# Nanobody substitutions against a Moraxellaceae terminase

The target was a terminase from Moraxellaceae, possibly a single domain of it.

Target sequence: MAKTATQLLRRLMTKADLSNQVSALALLNARQTWSDYVDTQDNQRDWTDVQTVLTELSIIVKQICAGDCRINPETRKDLADLVTMLRHSIATGEILEPKPVPMPMPEPANDDDDGKEAA

Starting nanobody, numbered sequentially rather than by an antibody scheme: QVQLVETGGGLVQAGGSLRLSCATSGFDFSRQLAGWYRQAPGKERELVASIDSEGLTVYADSVKGRFTISRDNAKNTISLEMNSLKPDDTAVYYCNIITTRGGIKQNWGQGTQVTVSS

The predicted pose of the binder on its target:
Amino acid sequence: MAKTATQLLRRLMTKADLSNQVSALALLNARQTWSDYVDTQDNQRDWTDVQTVLTELSIIVKQICAGDCRINPETRKDLADLVTMLRHSIATGEILEPKPVPMPMPEPANDDDDGKEAA
Amino acid sequence: QVQLVETGGGLVQAGGSLRLSCATSGFDFSRQLAGWYRQAPGKERELVASIDSEGLTVYADSVKGRFTISRDNAKNTISLEMNSLKPDDTAVYYCNIITTRGGIKQNWGQGTQVTVSS
């Protein structure tokens, strides 16, 4: 089952068990940036935020590749999938996790049994 | 206007404790990544502890088990409880708030001196 970026980040936060503080802080920065991004309406979202998350994840990858940070093996694919997903979004313009436009509010139905065609 | 004001620094004996506090105002604190950094003379500013909007924390290896970062969203404060202090902990400690929308931007307090005597 394909996971969303939010789900992948949460798995990393809870399961990656990154062994150095540089990577752990980068993951915290990435999660916080992503949280702000997904909480923003689509037309107010900034691609800088997606690039920022990629930058923080790249710090983690660099630390792992240099042998300076260990990662729980169960989460290596989660990290790779997340990086791939974000790069694809930037390359194609696809908005990840779109925030639905609020529907127009229906009028309050003080007698709202709509069998309320008591009318 | 964003404001960060550190308090709680001072002189303490090795093995002692201090509690730093950072009062924040001028922004929505509850959604921001916060942290404490320190800078000893002749050294670069380094992370001490960080805490995100959900309460997840990161600590520098040198302070794990001795320091505790916390946040109180109702009071808009960040705290650092420092126990088992060592002379190597002597530094200026800075409160930091990171805003992330539109790129990472750091906001710093003025710093508070912590001096640990042997």

All structures and binding outcomes here were computed, and none was measured in an assay.

## G103L

G103L, in CDR3, hurt predicted binding. The glycine's backbone had hydrogen-bonded to target D49, whereas the leucine variant could not be placed reliably. Glycine allows backbone shapes that leucine resists, which this loop may have needed.

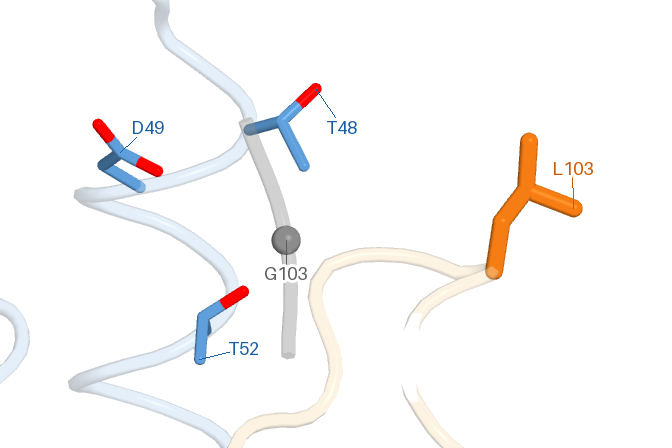
G103L laid onto the earlier pose near target T48, D49 and T52, with the old side chain gray, the new one orange and target residues blue. Each close-up shows one of several predicted models, with close polar atoms joined by dashes; the text counts only contacts that most of the models share.

## E54Y

The E54Y form of the binder was predicted to grip the target less tightly. In CDR2, E54 had formed salt bridges with target R10 and R31. Tyrosine left no dependable pose, plausibly because a bulky, neutral ring could not pair with those positive charges.

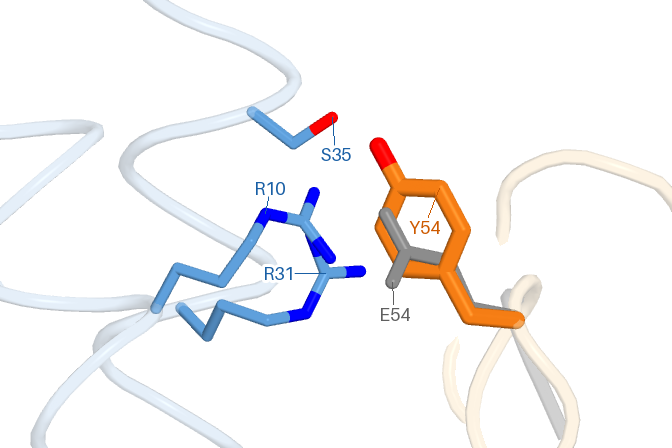
E54Y laid onto the earlier pose, with target R10, R31 and S35.

## L56F

The L56F variant seemed, in the model, to bind far more strongly than the starting design. Leucine at this CDR2 position had rested against target M13, while phenylalanine also reached target T14 and R31. Its broad ring probably buried more of that helical surface. L56F was carried forward into the working design.

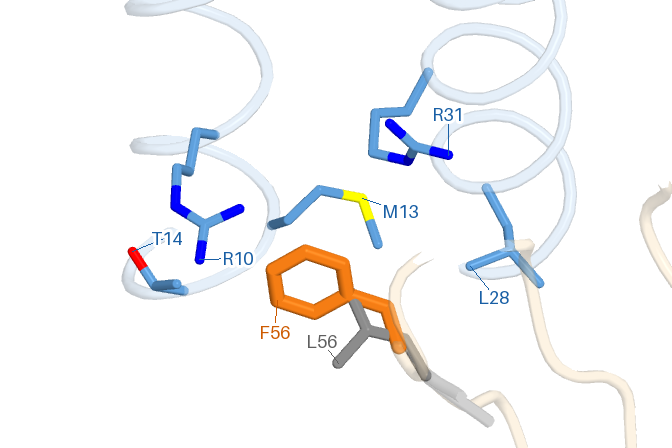
L56F with target R10, M13, T14, L28 and R31.

## G102K

For G102K, the computed call was flat. Lysine exchanged a CDR3 backbone hydrogen bond to target D49 for a salt bridge with the same residue. Binder T100 lost its hold on target Q32, T33 and D36, while binder R101 paired with D36 and binder T99 hydrogen-bonded to target N29. Gains and losses apparently cancelled, and glycine stayed.

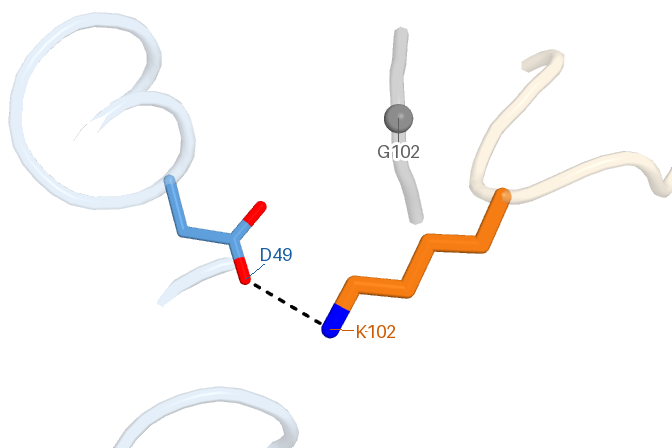
G102K and target D49, with the old binder laid onto the new pose.

## L33P/G103L

Together, L33P/G103L badly hurt predicted binding. Binder L33, in CDR1, had nestled against target L28, N29 and Q32, while G103 only grazed target D49 and T52. The variant had no trustworthy pose. Proline may have distorted the backbone and removed useful packing, but G103L had already been unfavorable, so the blame could not be divided.

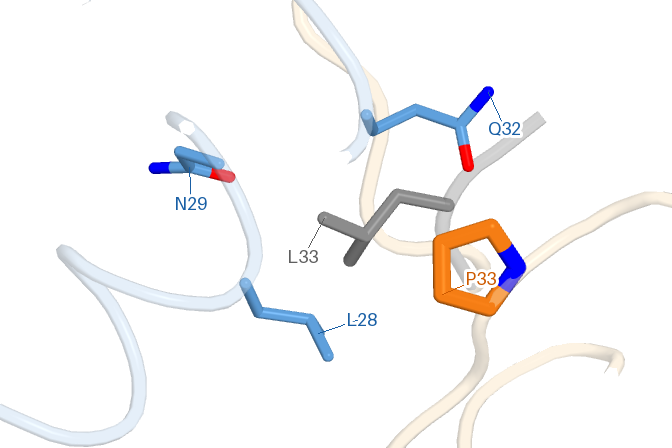
L33P with target L28, N29 and Q32.

## R101S

The R101S form was predicted to hold the target less tightly. This CDR3 arginine had only brushed target T40 and D49. Serine made no lasting contact, and the binder took a different pose. Such faint contacts did not explain the loss, although attraction to nearby acidic residues may have mattered.

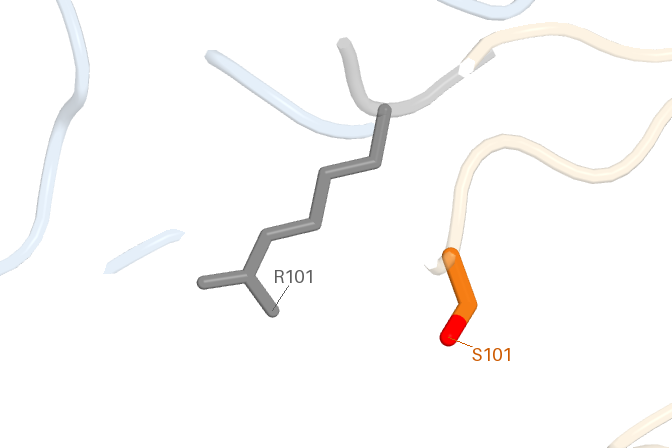
R101S with the old binder laid onto the new pose and no target residue close enough to draw.

## T100N/R101S

The T100N/R101S variant appeared weaker than the working design in the predictions. In CDR3, T100 had packed against target Q32 and T33 and hydrogen-bonded to target D36. Asparagine engaged only D36, serine again found no steady partner, and the pose changed. R101S alone could have accounted for the decline.

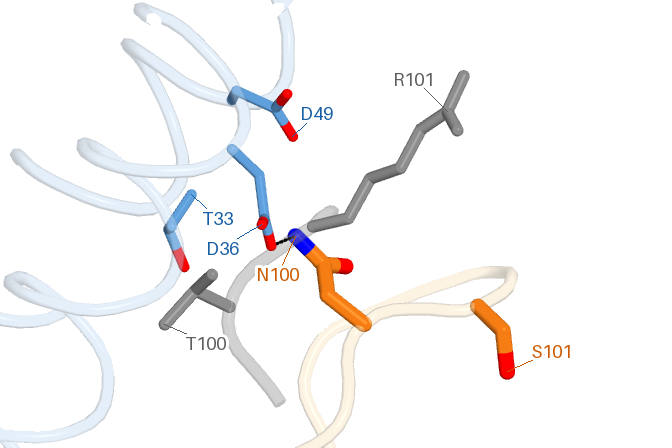
T100N/R101S and target T33, D36 and D49, with the old binder laid onto the new pose.

## T100Y

With T100Y, computed binding was sharply down. Tyrosine still lay against target Q32 and T33 but lacked the hydrogen bond to D36, and binder F56 lost contact with target R31. G102K had shed that hydrogen bond without penalty, so the likelier problem was a ring too large for the site.

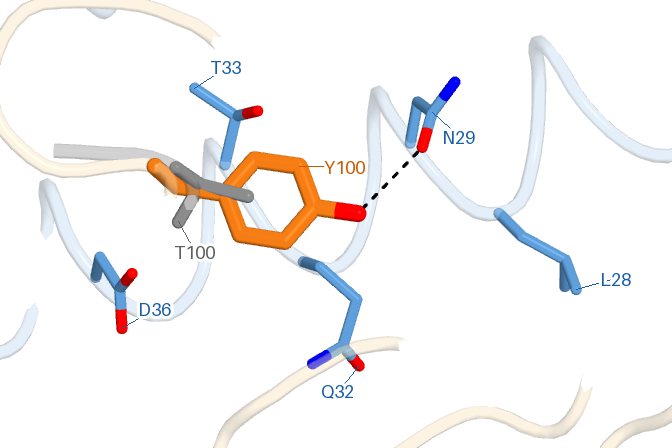
T100Y with target L28, N29, Q32, T33 and D36.

## R31K/G102K

Combining R31K/G102K hurt predicted binding. Binder R31, in CDR1, had made a salt bridge to target D39 and a backbone hydrogen bond to target Q32; lysine merely skimmed Q32. Binder K102 left D49 for target D46 and T48, binder R101 paired with D49, and binder T100 lost its bond to D36. The new CDR3 contacts apparently did not repay the losses. Neither substitution was kept.

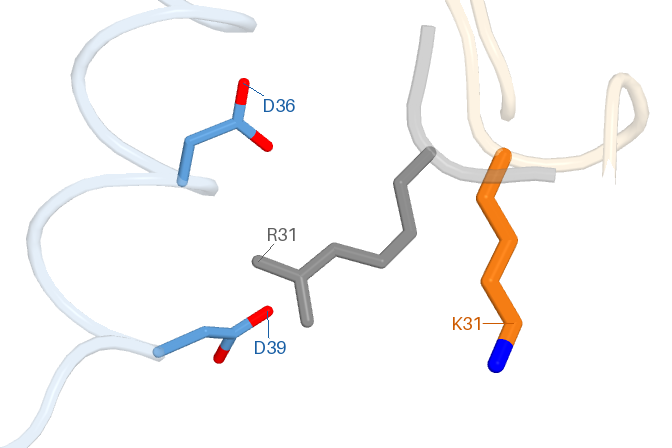
R31K with target D36 and D39.

## S53D

The S53D form was expected to grip less tightly. This CDR2 serine had hydrogen-bonded to target R31 and Q32. Aspartate gained a salt bridge with that arginine but sat near the like charge of target D39. The pose shifted, and binder L33 and D52 both left target L28. Repulsion and lost hydrogen bonds probably outweighed the new pairing.

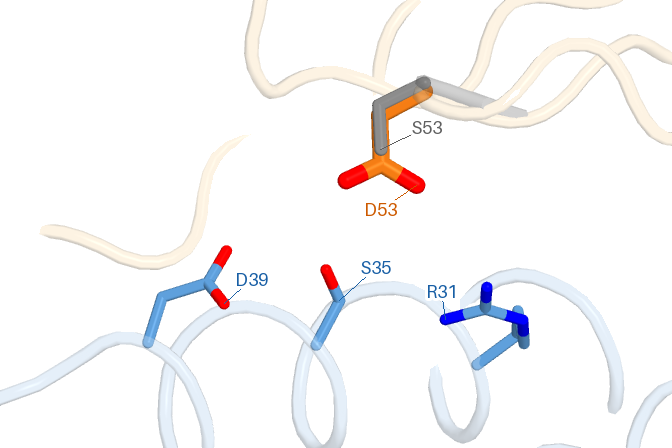
S53D and target R31, S35 and D39, with the old binder laid onto the new pose.

## T100N

Alone, T100N seemed to bind about as strongly as the working design in the model. Asparagine gave up target Q32 and D36 but packed against and hydrogen-bonded to target T33. A compact polar residue evidently sufficed, which pointed to R101S as the liability in the earlier pair. Threonine was retained.

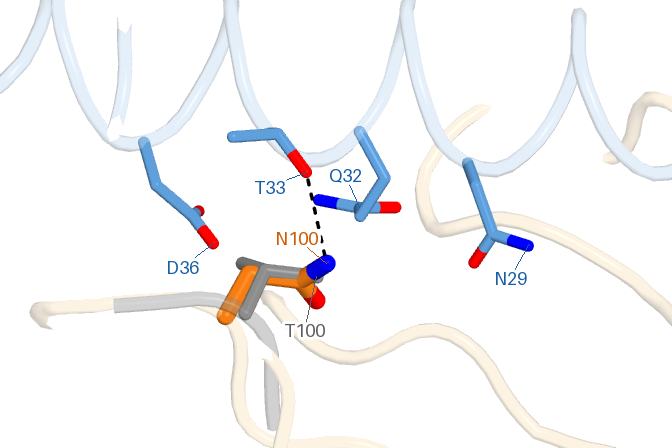
T100N with target N29, Q32, T33 and D36.

## E54Q/R101H

The computed call for E54Q/R101H was steeply down. Glutamine reduced the salt bridges with target R10 and R31 to a hydrogen bond with R10, and histidine had no persistent contact where arginine had made faint ones. The pose moved, separating binder D52 from target L28. Lost charge at either position could have contributed.

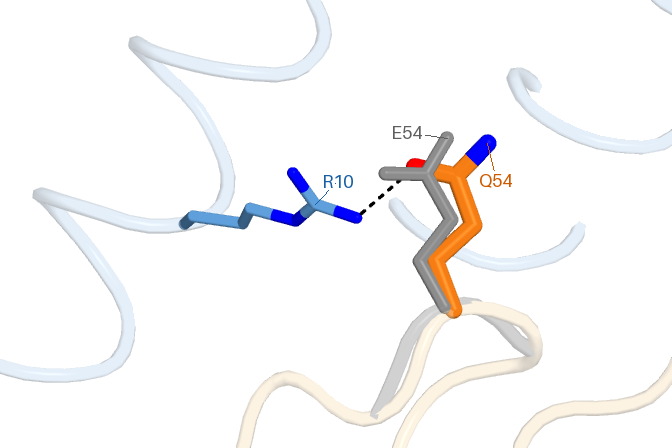
E54Q and target R10, with the old binder laid onto the new pose.

## R31K

By itself, R31K neither helped nor hurt predicted binding, and it was not adopted. Lysine kept the backbone hydrogen bond to target Q32 but lost the salt bridge to target D39, suggesting that this bridge was dispensable. R31K and G102K had thus each been harmless alone yet unfavorable together.

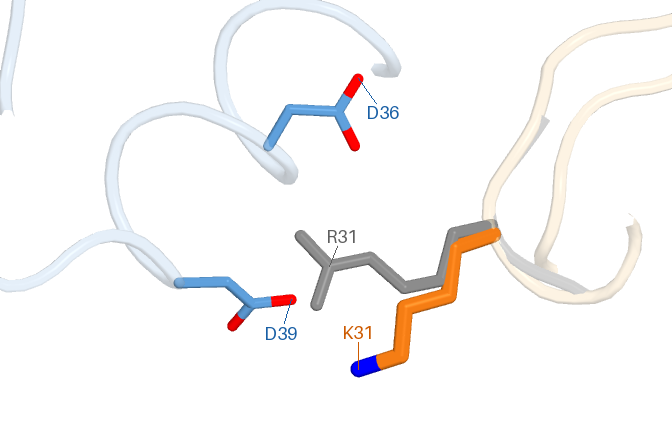
R31K with target D36 and D39.

## D52Y

The D52Y form was predicted to grip far less tightly. This CDR2 aspartate had packed against target L28 while forming a salt bridge with target R31. With tyrosine, no convincing pose emerged. The ring removed the charge and probably crowded a snug part of the interface.

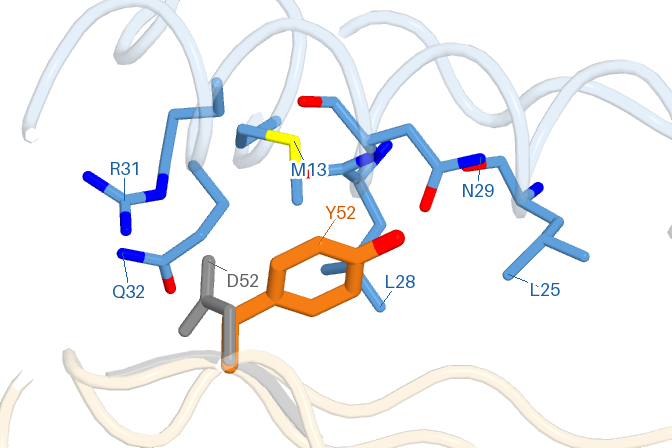
D52Y laid onto the earlier pose, with target M13, L25, L28, N29, R31 and Q32.

## E54D

The E54D variant appeared to bind less strongly than the working design in the predictions. Aspartate preserved both the packing and the salt bridges with target R10 and R31, so the contacts did not explain the decline. Its shorter reach may have strained those pairings, implying that length mattered as well as charge.

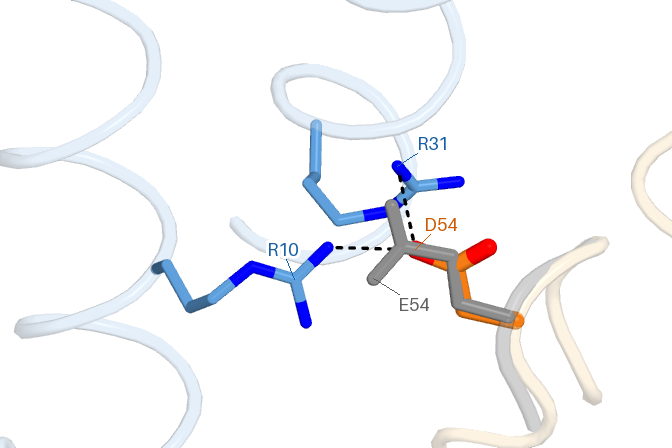
E54D with target R10 and R31.

## R31K/I104F

For R31K/I104F, computed binding was up, and both substitutions entered the working design. Lysine kept the salt bridge to target D39 but not the backbone bond to target Q32. In CDR3, phenylalanine lay against target N29, T52 and E56, just as isoleucine had. Because R31K alone had been neutral, I104F was the likelier source of the gain, perhaps by filling the same space more completely.

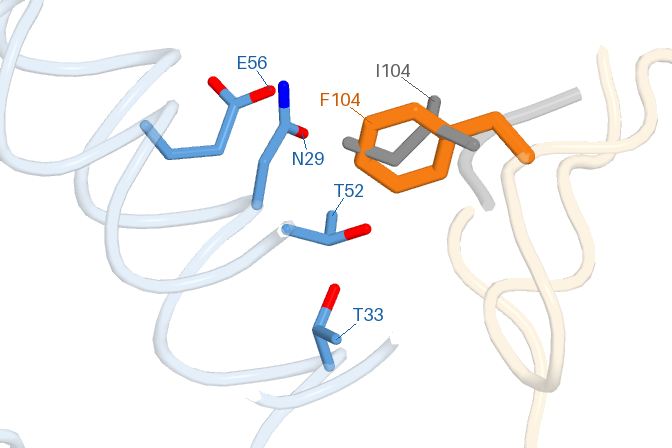
I104F with target N29, T33, T52 and E56.

## S50Q

S50Q helped predicted binding and was carried forward. The CDR2 serine had scarcely reached target L25 and L28. Glutamine packed against both and hydrogen-bonded to target N29. Its longer chain probably filled a gap over the leucines while giving its amide a polar partner.

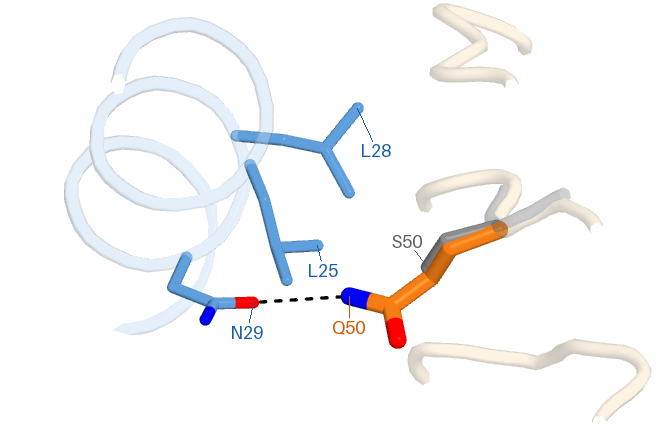
S50Q with target L25, L28 and N29.

## The final design

The best design overall carried R31K/S50Q/L56F/I104F. It had a confidently modelled interface and was predicted to bind far better than the start.

Final sequence: QVQLVETGGGLVQAGGSLRLSCATSGFDFSKQLAGWYRQAPGKERELVAQIDSEGFTVYADSVKGRFTISRDNAKNTISLEMNSLKPDDTAVYYCNIITTRGGFKQNWGQGTQVTVSS

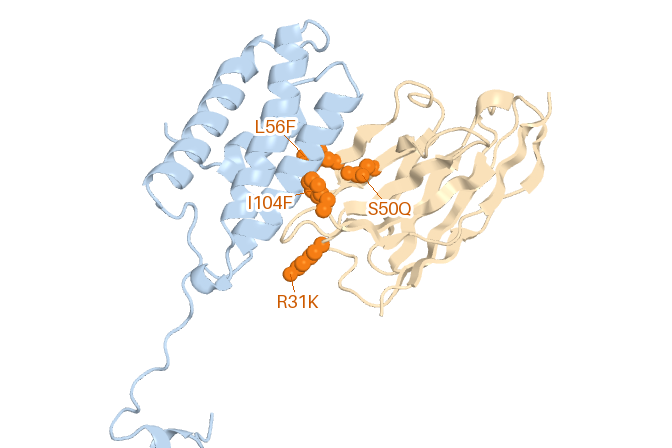
The whole final complex, with the target pale blue, the binder pale orange and side chains that differ from the start as orange spheres.

## What this target wants from a binder

The predictions favored fuller packing against the target's helices. That meant phenylalanine at binder position 56 over target M13, T14 and R31, probably phenylalanine at 104 against target N29, T52 and E56, and glutamine at 50 across target L25, L28 and N29. Binder L33, L47 and V58 supplied further nonpolar cover around the target's leucines.

They also favored keeping the polar core of CDR2: binder D52 for target R31, binder E54 at its full length for target R10 and R31, and a neutral serine at 53 for target R31 and Q32. Binder position 31 accepted arginine or lysine near target D39. CDR3 was best served by a compact polar residue at 100, arginine at 101 and glycine at 103, while lysine at 102 offered no advantage over glycine.

The predictions argued against tyrosine at binder positions 52, 54 or 100, leucine at 103, serine at 101, an acid at 53 beside target D39 and, less certainly, proline at 33. Added bulk was favored where it appeared to extend existing packing, and disfavored where it replaced a charge pair or seemed to crowd a loop.